Side-chain swaps in a nanobody modelled against a bacterial DUF2442 domain-containing protein

Target, a DUF2442 domain-containing protein: MIPRIKSVKPLEKYMLHVTFDDGRDCLYDVGEDIENIKGYEDLKIIHGLFEQVQLDESRTCVFWNDFIDLPSDAIYEYGKGKAESYE

Starting nanobody (numbered sequentially along the chain): QVQLQESGGGLVQAGGSLRLSCAASGRSFRFYQMGWFRKAPGKEREFVAAILSSGGSTYYADSVKGRFAFSRDNAKNTVYLQMNSLKPEDTAVYYCVAQFGERRRIVDENPNGYWGQGTQVTVSS

Modelled complex:
């Protein structure tokens, strides 16, 4: 089952605050994706791009342009709650 | 970084079958679209098949639809292309491709995709 995103908000240091329809609330570190996914360095290089994150109509991914997106189940699986962020 | 290794190519008579494998190394394999392209002498590289990261939906070029079946095993970081009813015109080097994300379909080619080195498939009459 693909989790549906309720909201996404860009934060400082390439973090996203993401909430899901099932009530999960997490912080996701896009900085790791910038370092590890080919082409995602543009989020850092292109001024203002990171802050333009959008939620797609199906609410199953977030995207910045046609080449840079993150699926909701990756965010759900690898995102951290407040308590998980300090473990 | 993703590294891809194709295997399973070879020589087969027309009407025969082959199963190609592509093993991926690297993290987060299950979130990559995977695809196959092929290059025959004197022709441009062409799309063959893709399988999505989420849900495992597949897409095929019209020339192989109904004959080829694409599948993935995320636990083994591996995808398979079952090729049945092979024809001489299927002769080509087959390349595995990995592309993160799901908004841009792999058939539209993405300069950010990772490519394997290819495996030769030869179909004799």
């Amino acid at each position: 089952m693909i989790p549906r995103i309720k909201s996404v908000k860009p934060l400082e240091k390439y973090m996203l605050h993401v909430t899901f329809d099932d009530g999960r609330d997490c912080l996701y570190d896009v900085g790791e994706d910038i370092e590890n996914i080919k082409g995602y360095e543009d989020l850092k290089i292109i001024h203002g791009l990171f802050e333009q994150v959008q939620l797609d109509e199906s609410r199953t991914c977030v995207f910045w342009n046609d080449f840079i997106d993150l699926p909701s189940d990756a965010i759900y699986e690898y995102g951290k709650g407040k308590a998980e962020s300090y473990e | 970084q993703v590294q891809l290794q194709e295997s399973g190519g070879g020589l087969v008579q027309a009407g025969g079958s082959l199963r190609l494998s592509c093993a991926a190394s690297g993290r987060s394999f299950r979130f990559y679209q995977m695809g196959w392209f092929r290059k025959a002498p004197g022709k441009e590289r062409e799309f063959v098949a893709a399988i999505l990261s989420s849900g495992g939906s597949t897409y095929y070029a019209d020339s192989v639809k109904g004959r080829f079946a694409f599948s993935r095993d995320n636990a083994k970081n591996t995808v398979y292309l079952q090729m049945n009813s092979l024809k001489p015109e299927d002769t080509a080097v087959y390349y595995c491709v990995a592309q993160f994300g799901e908004r841009r379909r792999i058939v539209d080619e993405n300069p950010n995709g990772y490519w394997g080195q290819g495996t030769q498939v030869t179909v004799s009459s």

All structures and binding outcomes below were predicted by computation, and none was measured.

1. Two swaps were made in the binder's CDR3 loop, arginine 103 to tryptophan and asparagine 110 to valine. Arg103 had rested on target Cys61, Phe63 and Asp69, with a backbone hydrogen bond to Asp69, while Asn110 only grazed target Phe67. The variant was predicted to bind far worse than the starting design. No reliable pose emerged. Losing a positive charge beside an aspartate was a plausible cause, although the swaps were not separated.

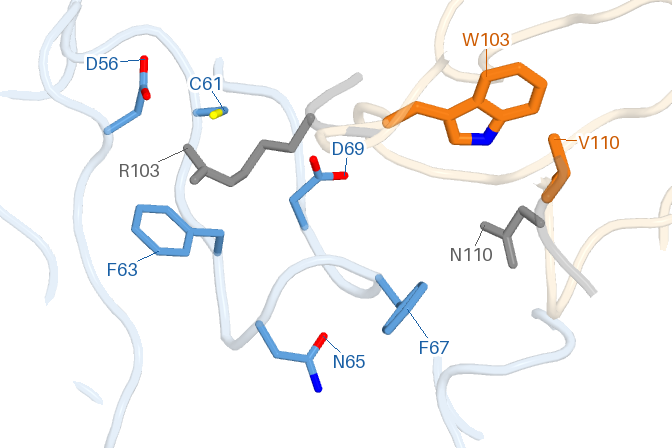
Arginine 103 to tryptophan and asparagine 110 to valine near target Cys61, Phe63, Phe67 and Asp69, with old side chains gray, new ones orange and target residues blue. Each close-up shows one of several predicted models, with close polar atoms joined by dashes; the description keeps to bonds found in a majority of the models.

2. In CDR3, arginine 104 to alanine was paired with asparagine 112 to tyrosine. Arg104 had touched target Phe67, and Asn112 target Lys38 and Gly39. In silico, the pair looked like an upgrade and became the running best. Tyr112 lay against Gly39 and Phe67 and hydrogen-bonded to target Asp42, a site that seemed to suit a ring tipped with a hydroxyl. Ala104 kept the Phe67 contact and formed a backbone-to-backbone hydrogen bond with target Asp66, which also gained a salt bridge from binder Arg103. Either swap could have contributed.

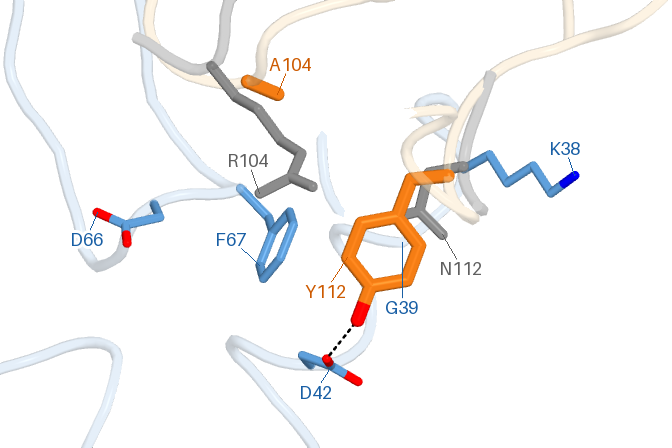
Asparagine 112 to tyrosine and arginine 104 to alanine, with target Gly39, Asp42, Asp66 and Phe67.

3. Phenylalanine 100 to tyrosine altered a CDR3 ring that sat on a hydrophobic patch of target Ile37, Tyr40, Leu70 and Pro71. The predicted outcome for binding was essentially no change, and the swap was not kept. Tyr100 retained all those partners except Tyr40. Binder Pro111 reached target Phe67, while Ala104 and Tyr114 each lost a hydrogen bond to the target backbone. The added hydroxyl found no partner, so the ring probably did the work.

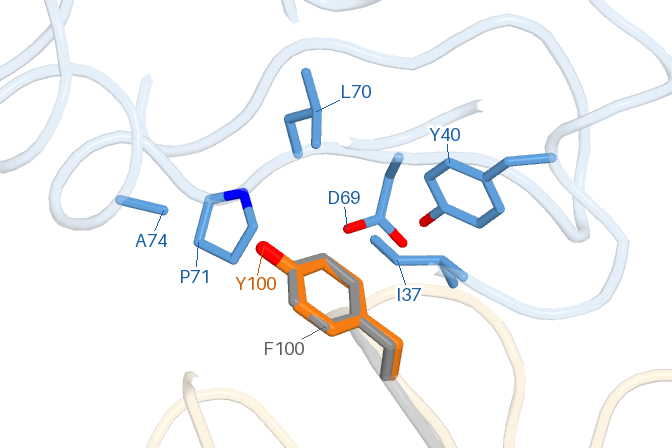
Phenylalanine 100 to tyrosine, with target Ile37, Tyr40, Leu70 and Pro71.

4. Serine 28 to isoleucine in CDR1 was combined with glycine 113 to proline in CDR3. Ser28 had hydrogen-bonded to target Tyr78, and the Gly113 backbone to target Lys38. This form was predicted to perform far worse than the running best. It could not be placed with confidence. Isoleucine has no hydroxyl, and proline lacks an amide hydrogen and constrains the backbone, so either bond may have been lost.

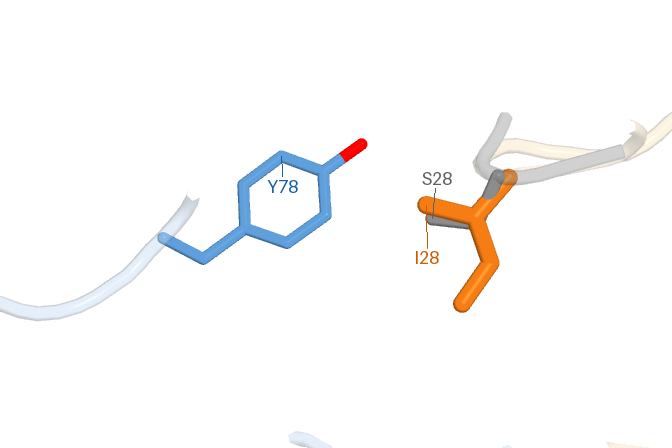
Serine 28 to isoleucine, overlaid on the earlier design's pose beside target Tyr78.

5. The next CDR3 swaps were arginine 103 to lysine and glycine 113 to aspartate. Arg103 had contacted target Phe63 and Asp69 and formed a salt bridge with Asp66, while Gly113 made its backbone bond to target Lys38. The modelled interface bound far worse. The variant had no dependable pose. Lysine keeps the charge but lacks arginine's flat, hydrogen-bonding guanidinium group, which may have mattered, though Asp113 could equally have been responsible.

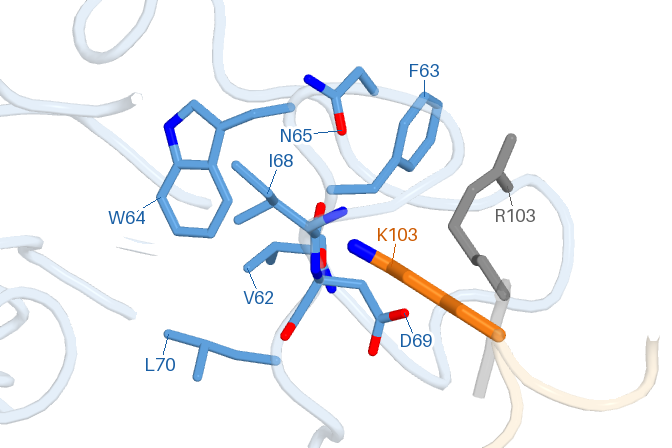
Arginine 103 to lysine, overlaid on the earlier design's pose near target Phe63, Asn65 and Asp69.

6. Phenylalanine 31 to arginine in CDR1 accompanied tyrosine 112 to serine. Phe31 had lain along a target helix at Asp73, Ala74 and Tyr78, and Tyr112 had engaged target Gly39, Phe67 and Asp42. Computationally, this was a large downgrade. No convincing complex was obtained. Two aromatic contacts were removed together, and any attraction between arginine and the acidic helix apparently did not compensate.

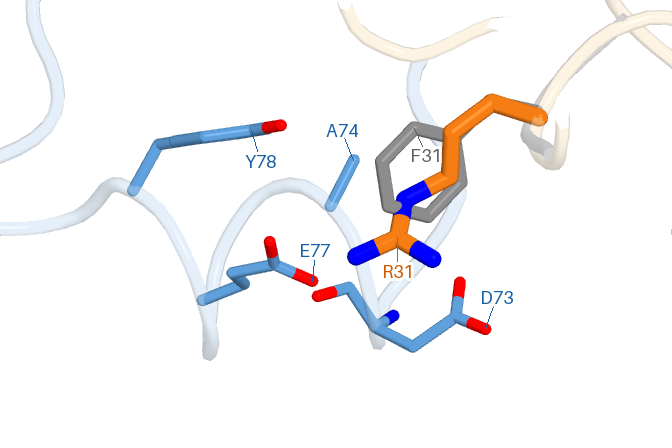
Phenylalanine 31 to arginine, overlaid on the earlier design's pose by target Asp73, Ala74, Glu77 and Tyr78.

7. Phenylalanine 31 to aspartate was made with arginine 103 to phenylalanine. Phe31 had touched target Asp73, Ala74 and Tyr78, and Arg103 target Phe63, Asp66 and Asp69. The predicted result was a steep decline in binding. The pose was unresolved. Both swaps plausibly clashed with the target's acidity, one placing a negative charge near Asp73 and Glu77, the other removing the salt bridge to Asp66.

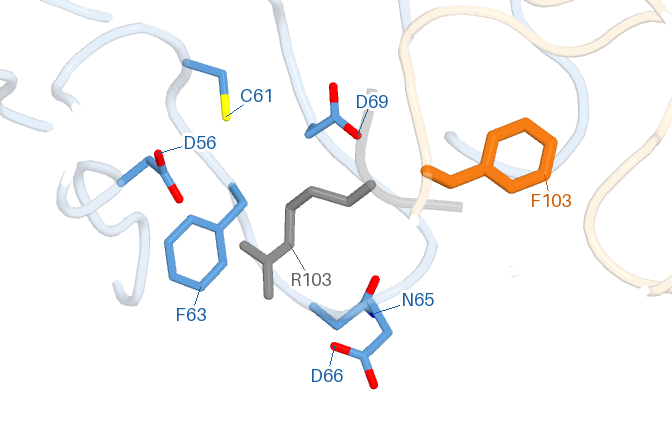
Arginine 103 to phenylalanine, overlaid on the earlier design's pose near target Cys61, Phe63, Asp66 and Asp69.

8. Phenylalanine 100 to tyrosine was combined with glycine 113 to leucine. Phe100 had covered the target's hydrophobic patch, and Gly113 had met target Lys38 through its backbone alone. This form was predicted to outperform the running best and replaced it. Tyr100 held all four patch residues, Leu113 kept the backbone bond and added side-chain packing on Lys38, and binder Pro111 met target Phe67. The bonds from Arg103 and Ala104 to target Asp66 lapsed, as did the Tyr112 contact with Gly39. Since tyrosine alone had been neutral, the gain probably came from leucine lying against lysine's hydrocarbon stem, or from the combination.

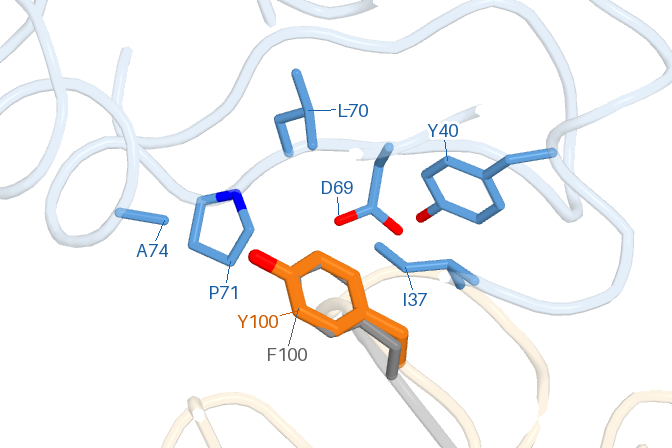
Phenylalanine 100 to tyrosine, shown among target Ile37, Tyr40, Leu70 and Pro71.

9. Tyrosine 100 to valine and proline 111 to valine altered CDR3 residues that touched the target's hydrophobic patch and Phe67, respectively. The interface was predicted to bind far worse. No trustworthy pose was found. Valine may have been too short to span the patch, and removing proline may have loosened the loop.

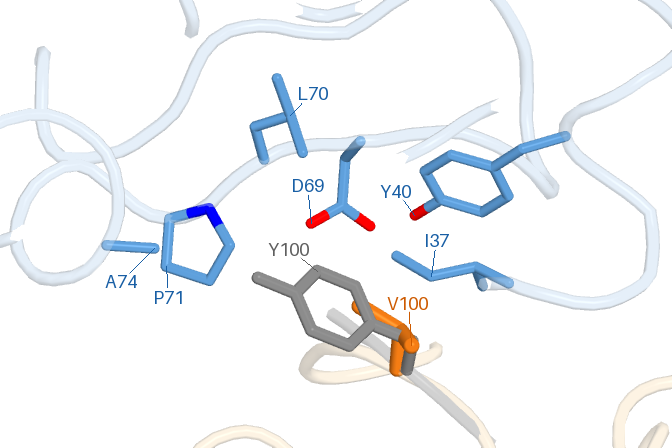
Tyrosine 100 to valine, overlaid on the earlier design's pose at target Ile37, Tyr40, Leu70 and Pro71.

10. Phenylalanine 31 to tryptophan was paired with glutamate 102 to leucine in CDR3. Phe31 had rested on target Asp73, Ala74 and Tyr78, while Glu102 touched target Pro71 and bonded through its backbone to Asp69. In silico, the pair was a major downgrade. Its placement on the target was uncertain, leaving no contacts to explain the loss. Removing a negative charge near Asp69, attractive in principle, was not enough to help this combination.

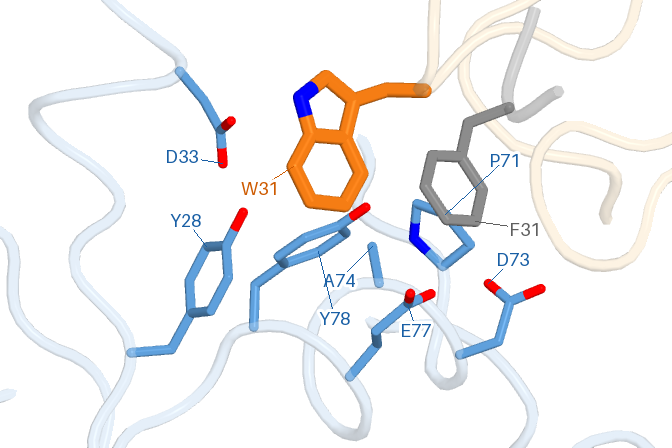
Phenylalanine 31 to tryptophan, with target Pro71, Asp73, Ala74, Glu77 and Tyr78.

11. Tyrosine 100 to glycine was made with arginine 103 to methionine. Tyr100 had occupied the hydrophobic patch, and Arg103 had contacted target Cys61, Phe63 and Asp69, now with a salt bridge to Asp56. Predicted binding fell sharply. The modelling settled on no clear pose. Glycine presumably left the patch bare, while methionine offered a long side chain without the charge.

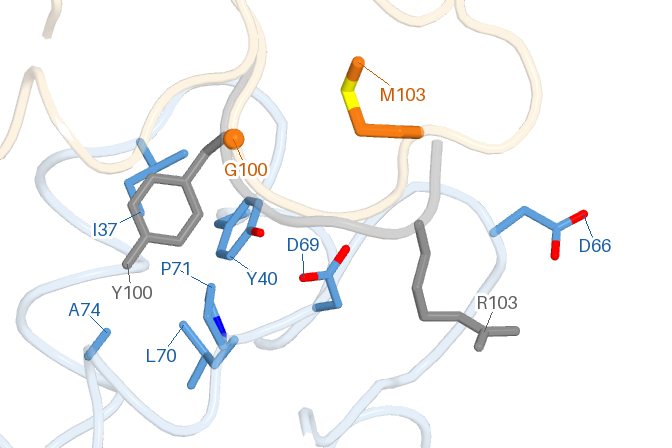
Arginine 103 to methionine and tyrosine 100 to glycine, overlaid on the earlier design's pose near target Ile37, Tyr40, Asp66, Asp69 and Leu70.

12. Tyrosine 114 to aspartate changed a CDR3 residue that leaned on target Lys38 and hydrogen-bonded to its backbone. This form performed better in the prediction and became the running best. Asp114 lost the hydrogen bond but still touched Lys38. Binder Gln1 gained a contact with Lys38 as Leu113 lost its packing there, Asn110 replaced Pro111 on target Phe67, and Tyr112 regained Gly39. A negative charge beside lysine may have helped, although no salt bridge was seen.

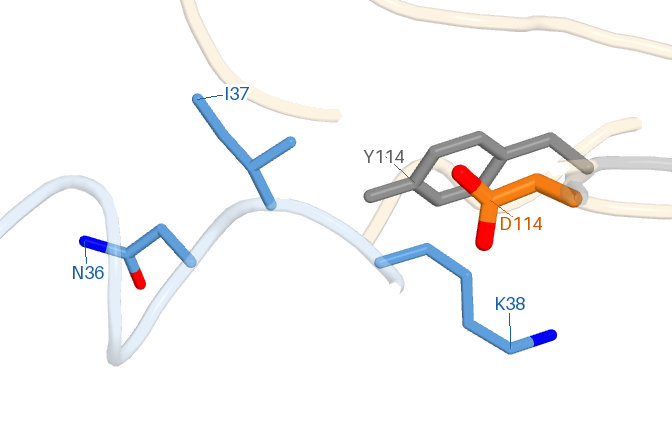
Tyrosine 114 to aspartate, with target Asn36, Ile37 and Lys38.

13. Tyrosine 100 to phenylalanine accompanied leucine 113 to isoleucine. Tyr100 had covered the hydrophobic patch, and the Leu113 backbone had bonded to target Lys38. The variant was predicted to bind worse and was set aside. Both new residues reproduced those contacts, which therefore did not explain the decline. The two rings had earlier been interchangeable, so isoleucine's branching close to the backbone was the likelier, though unproven, cause.

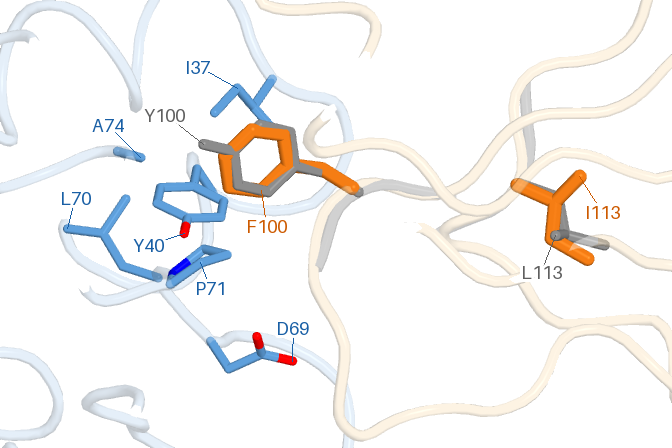
Tyrosine 100 to phenylalanine and leucine 113 to isoleucine, with target Ile37, Tyr40, Leu70 and Pro71.

14. In CDR1, arginine 27 to aspartate was combined with phenylalanine 31 to tryptophan. Arg27 had formed a salt bridge with target Glu32, and Phe31 had touched target Pro71, Asp73 and Ala74. Computationally, the pair was about neutral and was not kept. Asp27 lost the bridge and only brushed target Tyr78, while Trp31 extended the old contacts to Glu77 and Tyr78. The effects may have cancelled, or both been small. Tolerance of tryptophan here shifted suspicion in variant 10 toward the loss of Glu102.

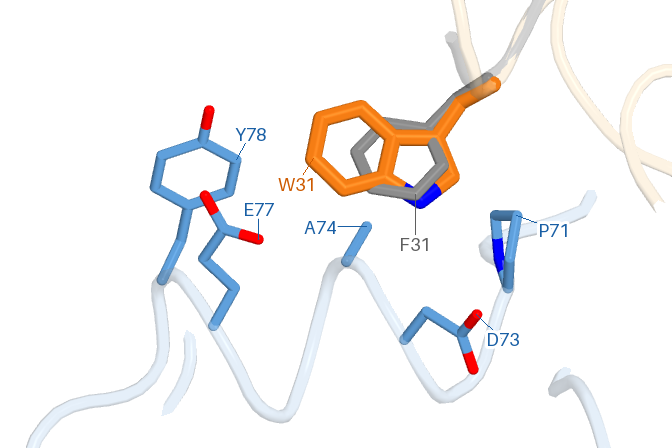
Phenylalanine 31 to tryptophan, shown against target Pro71, Asp73, Ala74, Glu77 and Tyr78.

15. Tyrosine 112 to tryptophan enlarged a CDR3 ring that contacted target Gly39, Phe67 and Ile68 and hydrogen-bonded to Asp42. The predicted outcome for binding was a severe decline. No reliable complex remained. This single swap showed that an aromatic ring was not sufficient in the model, probably because the site required tyrosine's dimensions, its hydroxyl, or both.

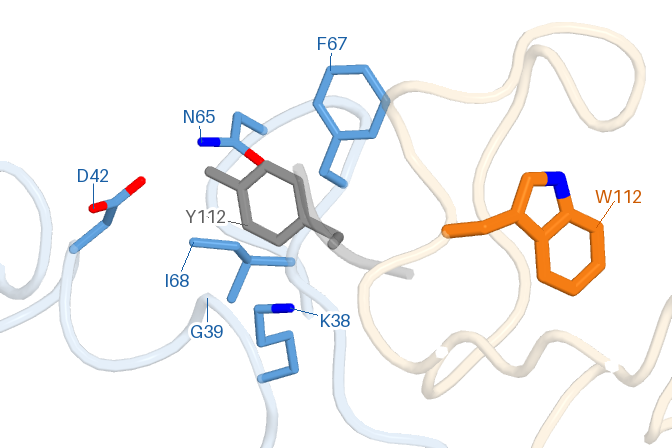
Tyrosine 112 to tryptophan, overlaid on the earlier design's pose among target Gly39, Asp42, Phe67 and Ile68.

16. Arginine 27 to proline replaced the CDR1 partner in the salt bridge with target Glu32. This form was predicted to perform on a par with the running best, which was retained. Pro27 made no persistent contact with the target. The bridge therefore appeared dispensable, as solvent-exposed charge pairs often are.

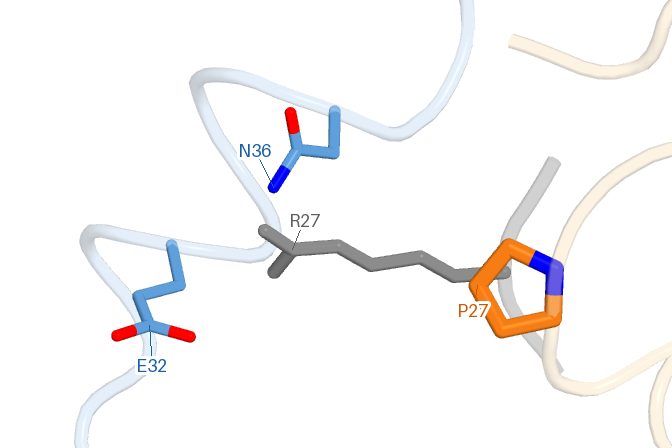
Arginine 27 to proline, with target Glu32 and Asn36.

17. Tyrosine 100 to arginine replaced the CDR3 ring lying on target Ile37, Tyr40, Leu70 and Pro71. The interface was predicted to bind far worse. Arg100 kept Ile37 and Tyr40 but lost Leu70 and Pro71. Binder Glu102 also left Pro71 and Arg103 left Cys61, and new contacts from Arg103 and Ala104 to target Asp66 did not compensate. A flexible, charged side chain seemed a poor cover for this nonpolar patch.

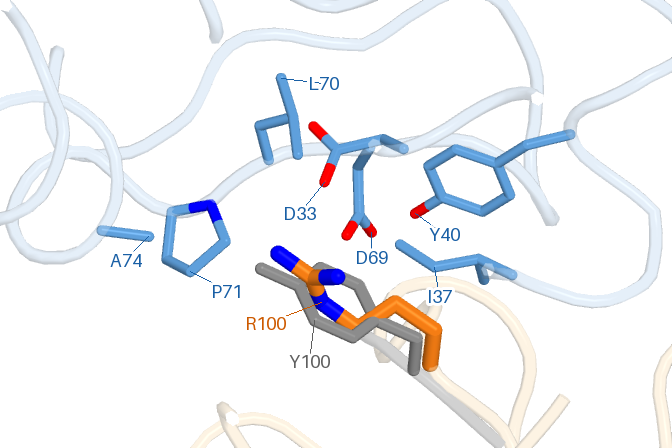
Tyrosine 100 to arginine, with target Ile37, Tyr40, Leu70 and Pro71.

Variant 12 was the best design overall, with a confidently modelled interface and predicted binding far better than at the start. It carried Tyr100, Ala104, Tyr112, Leu113 and Asp114.

Final nanobody: QVQLQESGGGLVQAGGSLRLSCAASGRSFRFYQMGWFRKAPGKEREFVAAILSSGGSTYYADSVKGRFAFSRDNAKNTVYLQMNSLKPEDTAVYYCVAQYGERARIVDENPYLDWGQGTQVTVSS

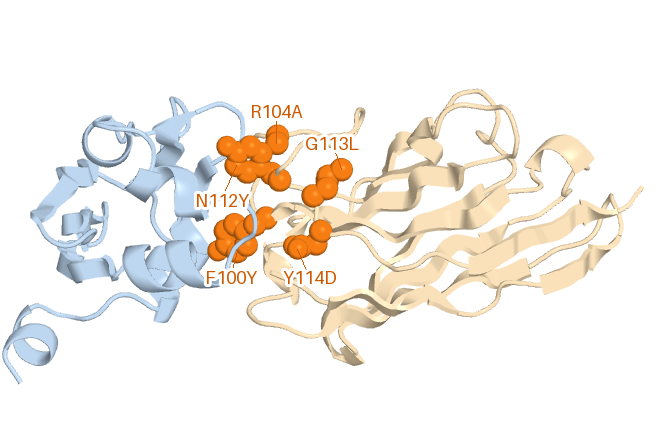
The final complex, with the target pale blue, the binder pale orange and side chains differing from the start as orange spheres.

The predictions favored an interface carried mainly by CDR3. Binder position 100 needed phenylalanine or tyrosine over target Ile37, Tyr40, Leu70 and Pro71. Position 112 favored tyrosine, packed against target Gly39, Phe67 and Ile68 and bonded to Asp42, and alanine sufficed at 104. Glu102 and Arg103, whose backbones bonded to target Asp69, were best retained, although neither was ever swapped alone. Around target Lys38, the preferred arrangement was leucine at 113, keeping its backbone bond, and aspartate at 114. In CDR1, phenylalanine or tryptophan at 31 suited the helix around target Ala74. Binder Arg30 paired with target Glu77 but went untested, and position 27 was permissive.

The clearest swaps to avoid were arginine at 100 and tryptophan at 112. On the weaker evidence of paired swaps, the predictions also disfavored small residues at 100, serine at 112, charges at 31, any tested replacement of Arg103, and proline, aspartate or isoleucine at 113.